Scientist: The design is a 68-residue minibinder against the transcriptional regulator MraZ from Hyphomicrobiales.

The target sequence is: MDRFVSCFTNRLDAKGRVSIPAPFRAVLARDGFDGLFAHPALEGEAVDCGGNALLREIDQLLARHAPYSEERDYLSTALFGASEILKVDAEGRVVLSETIKAIAHITQEVTFLGKGDRFQIWEPSRFQAHFEEAKARSRILRKQFGSQSTAPEGPPPRGARE

The starting binder is: GALSVDETLALLERLLRQHYRIMRFIASRMEIVSGDRDAMREARRAYRKFAQGAKDFEGLIKRFKARR

The predicted pose of the binder on its target:
């Protein structure tokens, strides 16, 4: 199954272009979307990127509302209106818009984080802070669930540690 | 399953906060690119887009709450 995994950091060139990591380009090629769909993350200072798989996720969210409802219309307008389709050149590069650079605080380098059906782009130091916070929260949640779920007799269930 | 009224309202409010945050980031970006006419024009256009979206979300949230 083709999925976006791992993380990579690449630099912007003088023309504001950045290379999409080769493994991510391979996933996009098999996905078949022409270009790169980019959408501001709902939380955090990052941009969600992908192709048809990401678009299906958005469609599924919208489908939780009745067709032609005012709510669905406004959500659709907001989600797609805030989105961009970036052209990927023959070298696998994209030009980041001023909007994307503003949202993610991009100046020189871009961290690409795989998240399965999509990837995110981050400013590297902000990604590092986010990643450290996520690790700290995961440790806290594991301790809470471990203390609450069973009297210790052996290691906690693997799902509880992950 | 269909989103509840409360879940839909929560999503709309998250999107409103996101739009205001993006507007602030674009305004900060304008200071960085103030000497670049093309980048500044792009940033101003983007700012207006998110400002209109925020205004639309405020109106929808108000109407949605009025249906209680």
């Amino acid at each position: 199954m083709d999925r976006f995994v791992s993380c990579f950091t690449n630099r912007l060139d003088a023309k504001g272009r950045v290379s999409i990591p080769a493994p991510f380009r391979a996933v996009l090629a098999r996905d078949g979307f022409d270009g790169l769909f980019a959408h501001p993350a709902l939380e955090g200072e990052a941009v969600d990127c992908g192709g048809n798989a990401l678009l299906r996720e958005i469609d599924q969210l919208l489908a939780r509302h009745a067709p032609y409802s005012e709510e669905r219309d406004y959500l659709s307008t907001a989600l797609f209106g805030a989105s961009e389709i970036l052209k990927v050149d023959a070298e696998g590069r994209v030009v980041l818009s001023e909007t994307i650079k503003a949202i993610a605080h991009i100046t020189q380098e871009v961290t690409f984080l795989g998240k399965g059906d999509r990837f995110q782009i981050w400013e590297p130091s902000r990604f590092q802070a986010h990643f450290e916070e996520a690790k700290a929260r995961s440790r806290i949640l594991r301790k809470q669930f471990g203390s609450q779920s069973t009297a210790p007799e052996g290691p906690p269930p693997r799902g509880a540690r992950e | 399953g269909a989103l509840s009224v409360d879940e839909t309202l929560a999503l709309l409010e998250r999107l409103l906060r996101q739009h205001y945050r993006i507007m602030r980031f674009i305004a900060s970006r304008m200071e960085i690119v103030s000497g670049d006419r093309d980048a500044m024009r792009e940033a101003r256009r983007a700012y207006r887009k998110f400002a209109q979206g925020a205004k639309d979300f405020e109106g929808l949230i108000k109407r949605f709450k009025a249906r209680r």

How does it sit on the target?

Colleague: Every structure and outcome here is a computed prediction, with no binding measurements behind it. The binder has a short leading loop and two helices. The loop lies against target Arg64 and His65, while the first helix runs past target Leu75, the Pro40 to Glu45 loop and Ala102. The second helix stretches from target Glu98 to Tyr74, Glu70 and Glu71.

Scientist: Let's compare each step with the parent sequence, meaning the best design so far. Binder Arg67, ending the second helix, forms salt bridges with target Glu70 and Glu71. True or false: R67N would boost affinity.

Colleague: False; predicted affinity falls sharply, so Arg67 stays. The variant has no reliable placement on the target. Short, neutral asparagine probably cannot replace arginine's attraction to that acidic pair.

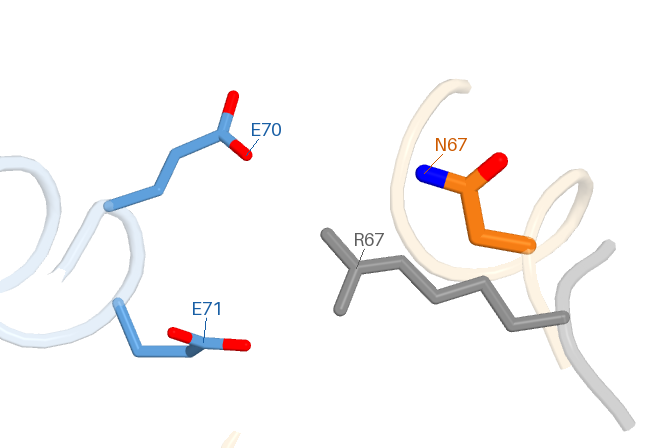
R67N beside target Glu70 and Glu71, with the old side chain gray, the new one orange and target residues blue. Dashes in these pictures mark polar contacts in a single prediction; the text follows the consensus of the predictions, so the two can differ.

Scientist: Binder Glu42, in the second helix, hydrogen-bonds to the backbone of target Glu98 despite their like charges. How would you categorise E42D?

Colleague: Strongly affinity-reducing in the prediction, and it is dropped. The binding geometry becomes uncertain. Aspartate keeps the charge but may be too short to make the bond.

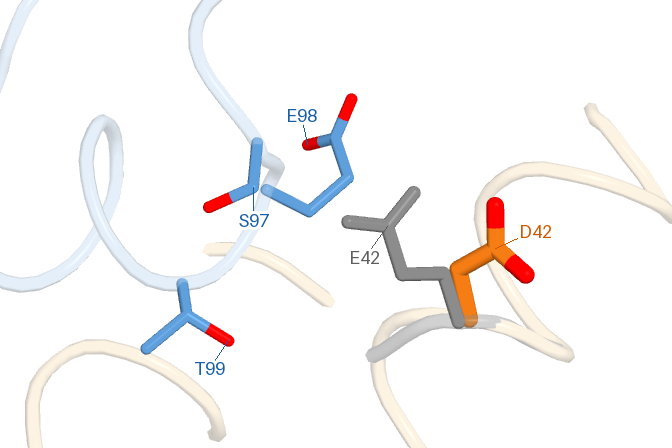
E42D overlaid on the parent's pose, with target Ser97, Glu98 and Thr99.

Scientist: A turn along, binder Ala46 just grazes target Thr99. What verdict would you give A46Y?

Colleague: Unfavourable; modelled binding drops steeply, so alanine remains. No dependable pose emerges, perhaps because there is no room for a ring.

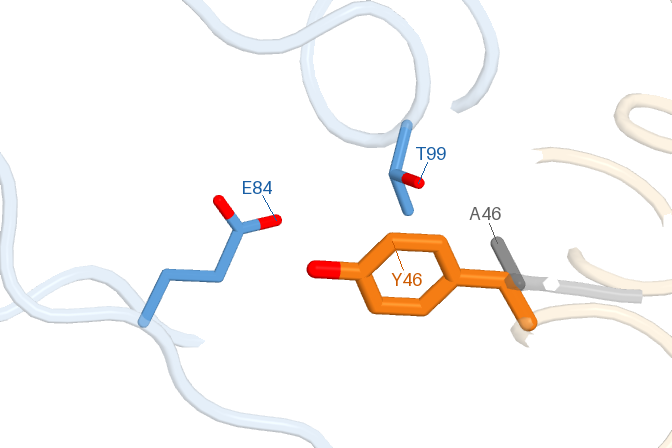
A46Y with target Glu84 and Thr99.

Scientist: Binder Leu3 lies against target Arg64 and His65, binder Leu12 against target Leu75, and binder Glu42 against target Glu98. True or false: L3Y, L12Q and E42R together would boost affinity.

Colleague: False; expected affinity is far lower, and none is kept. With three mutations and no trustworthy pose, the blame cannot be assigned.

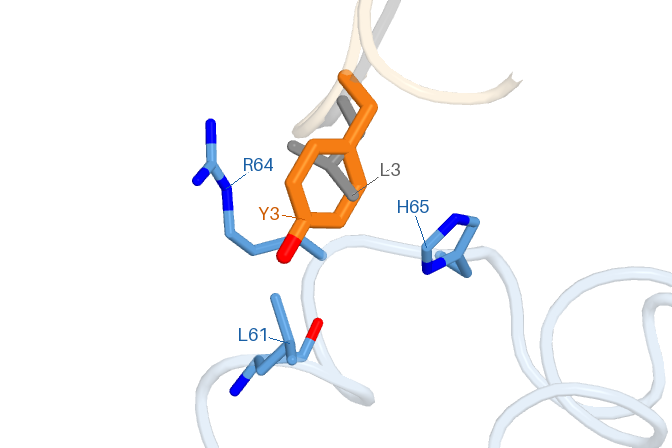
L3Y superimposed on the parent's pose, with target Leu61, Arg64 and His65.

Scientist: Binder Phe25, in the first helix, rests on target Glu45, Ala102 and His105. Is F25A affinity-enhancing, affinity-reducing or affinity-neutral?

Colleague: Affinity-enhancing, as computed, and it joins the parent sequence. Alanine only brushes target Ala102, Ile103 and His105. Binder Glu42 loses its close like-charge approach to target Glu98, and binder Phe50 leaves target Thr99. The bulky ring may have kept the helices from settling comfortably.

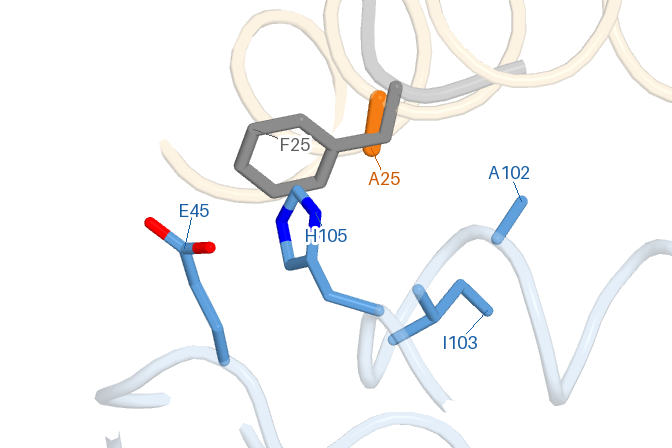
F25A with target Glu45, Ala102, Ile103 and His105.

Scientist: Binder Ser28, on the same helix, has no lasting target contact. What is your verdict on S28E?

Colleague: Neutral; predicted binding is about flat, and serine stays. Glutamate scarcely reaches target His105, so it probably sits too far out to matter.

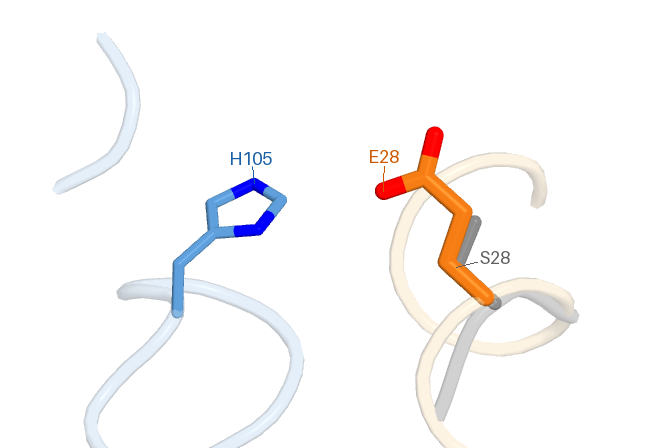
S28E with target His105.

Scientist: In the loop, binder Leu3 shares a backbone hydrogen bond with target Arg64 and also touches His65. True or false: L3Q would raise affinity.

Colleague: False; computed affinity stays roughly level, and leucine is retained. Glutamine makes no stable contact, and binder Gly1 loses its bond to target Arg64. Binder Arg21 gains one to the backbone of target Ala41, which may compensate.

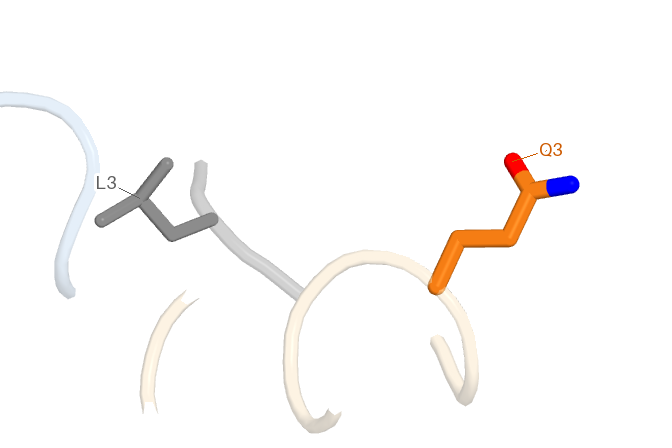
L3Q, with the old binder overlaid on the new pose.

Scientist: Binder Arg29, in the first helix, forms a salt bridge with target Glu98 and touches Ala102 and the like-charged Lys101. Which category fits R29E?

Colleague: Affinity-reducing, by prediction, so it is set aside. Glutamate still touches target Ala102 but puts negative charge near Glu98, which loses its packing with binder Ala39 and its hydrogen bond with binder Glu42. Swapping attraction for repulsion is the likely cost.

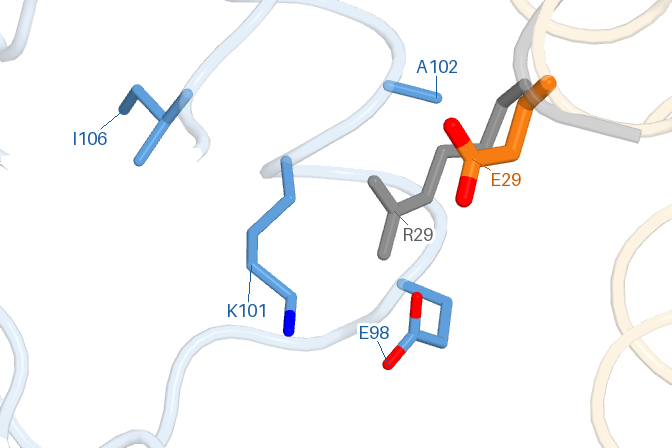
R29E with target Glu98, Lys101, Ala102 and Ile106.

Scientist: Binder Phe57, in the second helix, leans on target Tyr74 and Ala78. How would you judge F57L?

Colleague: Neutral; modelled binding hardly moves, and the parent sequence stands. Leucine holds no steady contact, suggesting that the ring's packing contributes little.

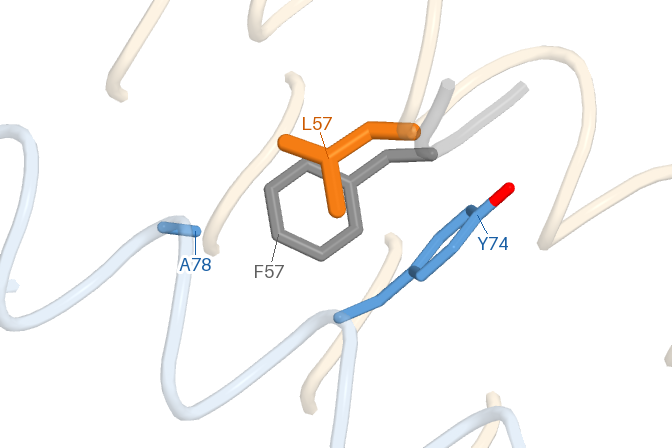
F57L with target Tyr74 and Ala78.

Scientist: Binder Leu3 meets target Arg64 and His65, binder Ala39 meets target Glu98, and binder Leu60 meets target Glu70, Glu71 and Tyr74. True or false: L3H, A39N and L60K would boost affinity.

Colleague: False; predicted affinity drops greatly, and all are discarded. Histidine and asparagine keep their neighbours, but the binder loop loses both backbone bonds to target Arg64. Lysine retains only target Tyr74 and forms no salt bridge. Those losses may matter, though no single mutation is isolated.

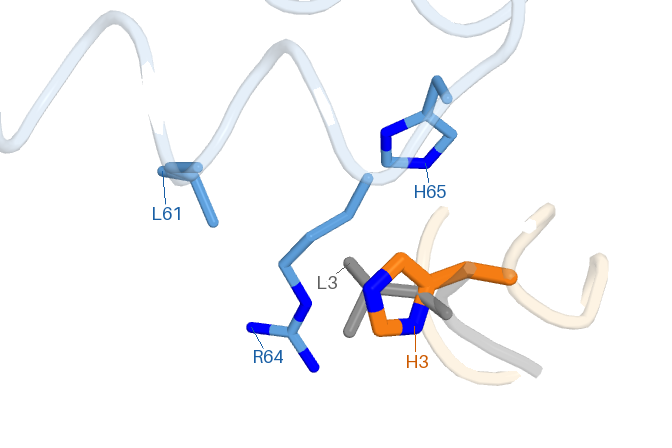
L3H with target Leu61, Arg64 and His65.

Scientist: Binder Leu12 touches target Leu75, binder Arg21 bonds to the backbone of target Leu42 and Gly44, and binder Arg63 pairs with target Glu70. Categorise L12Y, R21N and R63N together.

Colleague: Affinity-reducing in the model, so none carries forward. Tyrosine bonds to target His65 and touches Glu71, but binder Asn21 loses hold of the target and binder Asn63 only skims Glu70. Losing the long arginines plausibly outweighs the new bond, although the effects cannot be separated.

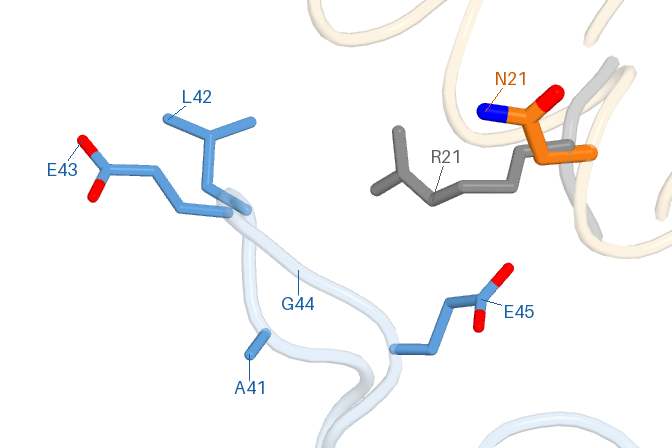
R21N with the target stretch from Ala41 to Glu45.

Scientist: Binder Thr8 now lightly touches target His65 and Glu71, while binder Leu12 and Phe64 rest on target Leu75 and Glu71, respectively. What verdict do T8R, L12I and F64N get?

Colleague: Unfavourable; expected binding is much weaker, and the set is rejected. No convincing pose is available to explain why. Crowding by arginine and lost hydrophobic packing are both possible.

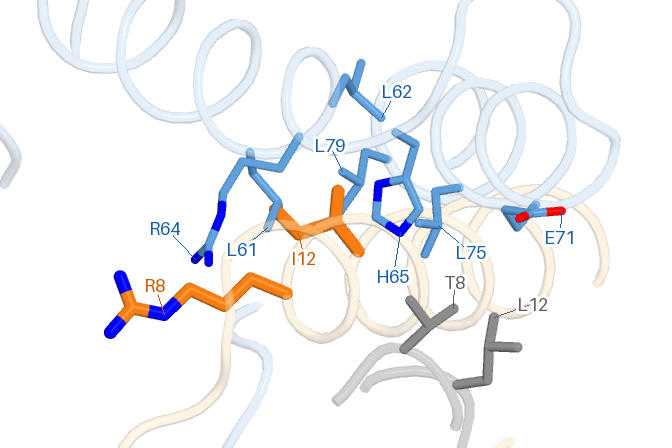
T8R and L12I overlaid on the parent's pose, with target residues including His65, Glu71 and Leu75.

Scientist: Binder Ala2 grazes target Arg64, binder Phe57 contacts target Tyr74 and Ala78, and binder Phe64 contacts target Glu71. True or false: A2Y, F57L and F64L would boost affinity.

Colleague: True, predicted affinity goes up, and all three enter the parent sequence. Binder Tyr2 spreads across target Arg64, His65 and Ala66. Binder Leu57 just brushes target Ala78, and binder Leu64 keeps target Glu71. F57L alone is neutral, so tyrosine's broader surface is a plausible explanation, but F64L or the combination could be responsible.

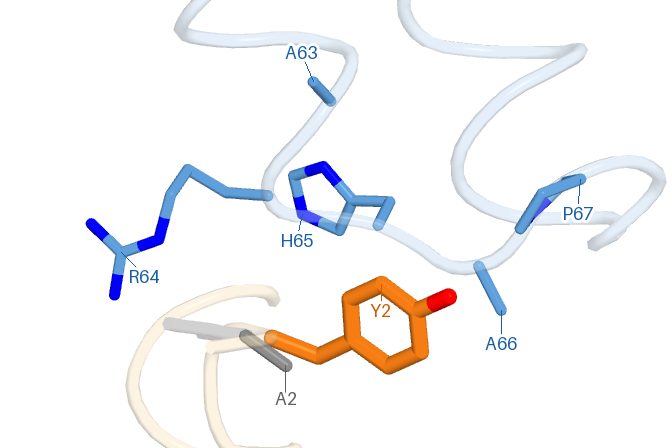
A2Y with the target stretch from Ala63 to Pro67.

Scientist: Binder Gln18, midway along the first helix, hydrogen-bonds to the backbone of target Pro40 and Ala41 and touches Leu42. How would you classify Q18V?

Colleague: Affinity-reducing, as modelled, so glutamine stays. Valine still touches target Leu42, but both bonds vanish, as does binder Arg21's bond to that leucine's backbone. This target loop probably needs a polar partner, which valine cannot be.

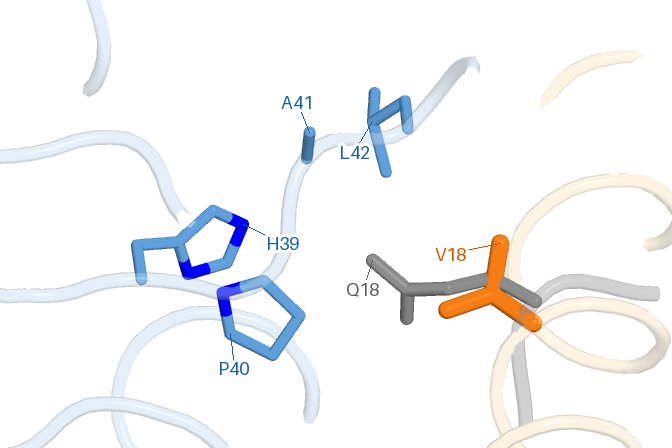
Q18V with target His39, Pro40, Ala41 and Leu42.

Scientist: And the verdict on Q18F, replacing that same backbone-bonding glutamine?

Colleague: Unfavourable; computed binding falls a long way, and glutamine again stays. The ring contacts target His39, Pro40, Ala41, Leu42 and Ala82, yet makes neither hydrogen bond. It may bury backbone polar groups without satisfying them, a cost that extra packing does not repay.

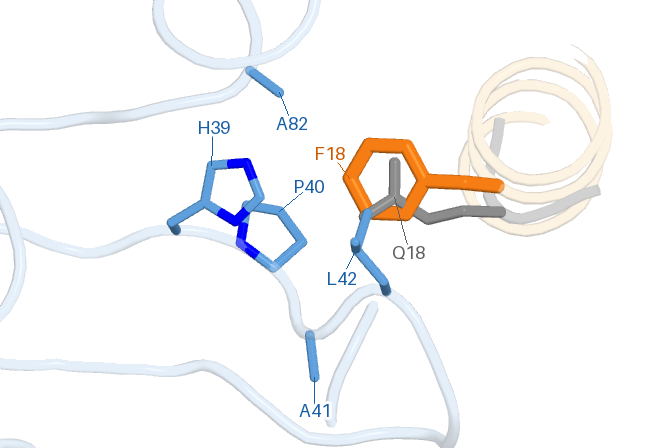
Q18F with target His39 to Leu42, and Ala82.

Scientist: Binder Leu11, in the first helix, nestles against target Leu61 and Leu75. True or false: L11Y would increase affinity.

Colleague: False; predicted affinity is essentially level, so leucine remains. Tyrosine keeps both partners and adds target Leu42. This hydrophobic patch seems to accept a larger side chain without rewarding it.

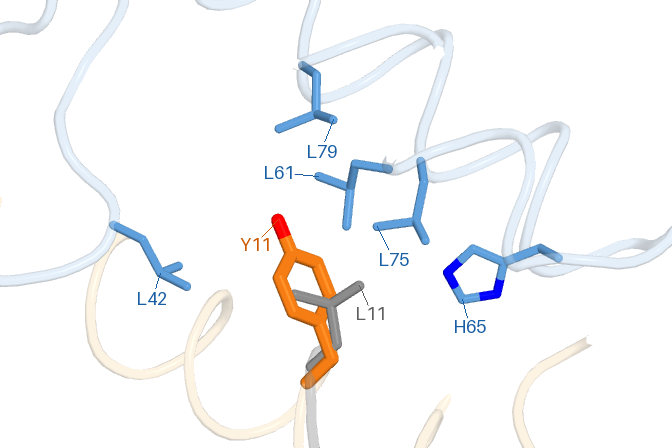
L11Y with target Leu42, Leu61, His65, Leu75 and Leu79.

Scientist: Binder Arg29 still pairs with target Glu98 and touches Ala102. Categorise R29V.

Colleague: Affinity-reducing in the prediction, and it is not adopted. Valine keeps target Ala102, but Glu98 loses the salt bridge and its contact with binder Ala39. Since neutral and acidic replacements both do worse, the bridge itself probably matters.

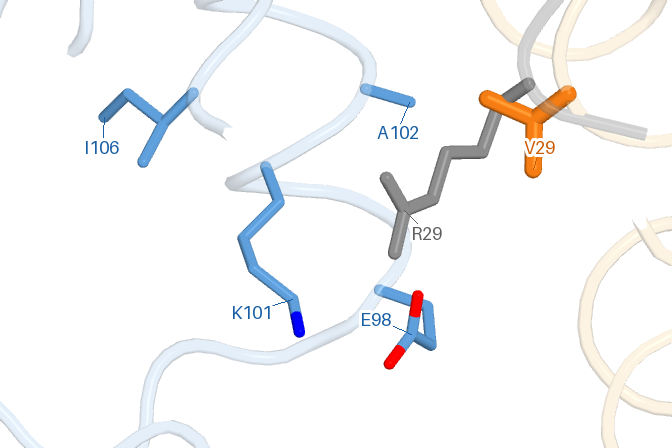
R29V with target Glu98, Lys101, Ala102 and Ile106.

Scientist: Binder Ala43, in the second helix, makes no consistent target contact. What verdict would you give A43L?

Colleague: Favourable; modelled binding goes up, and it joins the parent sequence. Leucine reaches target Glu98, while binder Glu42 gains hydrogen bonds to the backbone and side chain of target Thr99. The longer side chain probably fills a gap against the glutamate's nonpolar stem and steadies the neighbouring bonds.

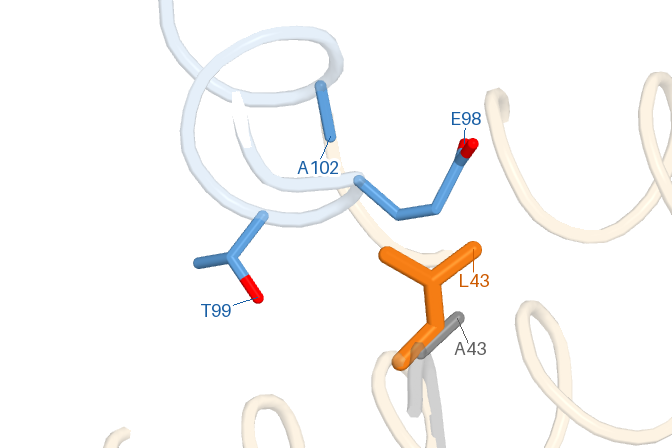
A43L with target Glu98, Thr99 and Ala102.

Scientist: Which design is best overall?

Colleague: The one carrying A2Y, F25A, A43L, F57L and F64L. It has a confidently modelled interface and is predicted to bind far better than the start.

Its sequence is: GYLSVDETLALLERLLRQHYRIMRAIASRMEIVSGDRDAMRELRRAYRKFAQGAKDLEGLIKRLKARR

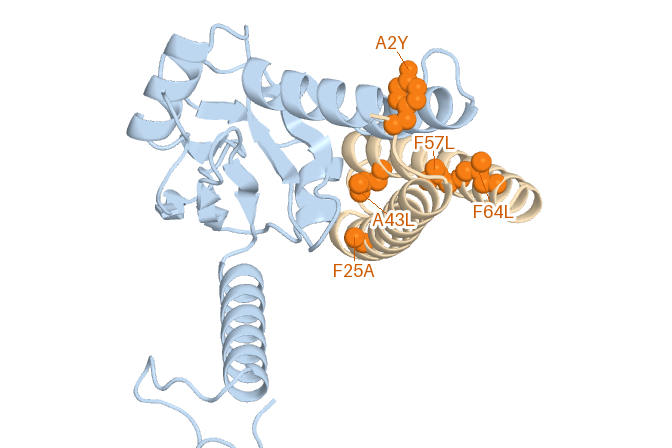
The whole final complex, with the target pale blue, the binder pale orange and side chains that differ from the start as orange spheres.

Scientist: So what does this target want from a binder?

Colleague: The predictions favour long polar side chains that reach the target's backbone, namely binder Gln18 at target Pro40 and Ala41, and binder Glu42 at target Glu98 and Thr99. They also favour binder Arg29 and Arg67 opposite the acidic target Glu98 and Glu70. Binder Arg21 and Arg63 may help too, though they are only changed in combination.

For packing, they favour a small residue at binder position 25 and leucine at 43, and more tentatively tyrosine at 2. Position 11 accepts leucine or tyrosine, and 57 phenylalanine or leucine. They argue against a hydrophobic residue at 18, a shorter acid at 42, a bulky ring at 46, and giving up the positive charge at 29 or 67.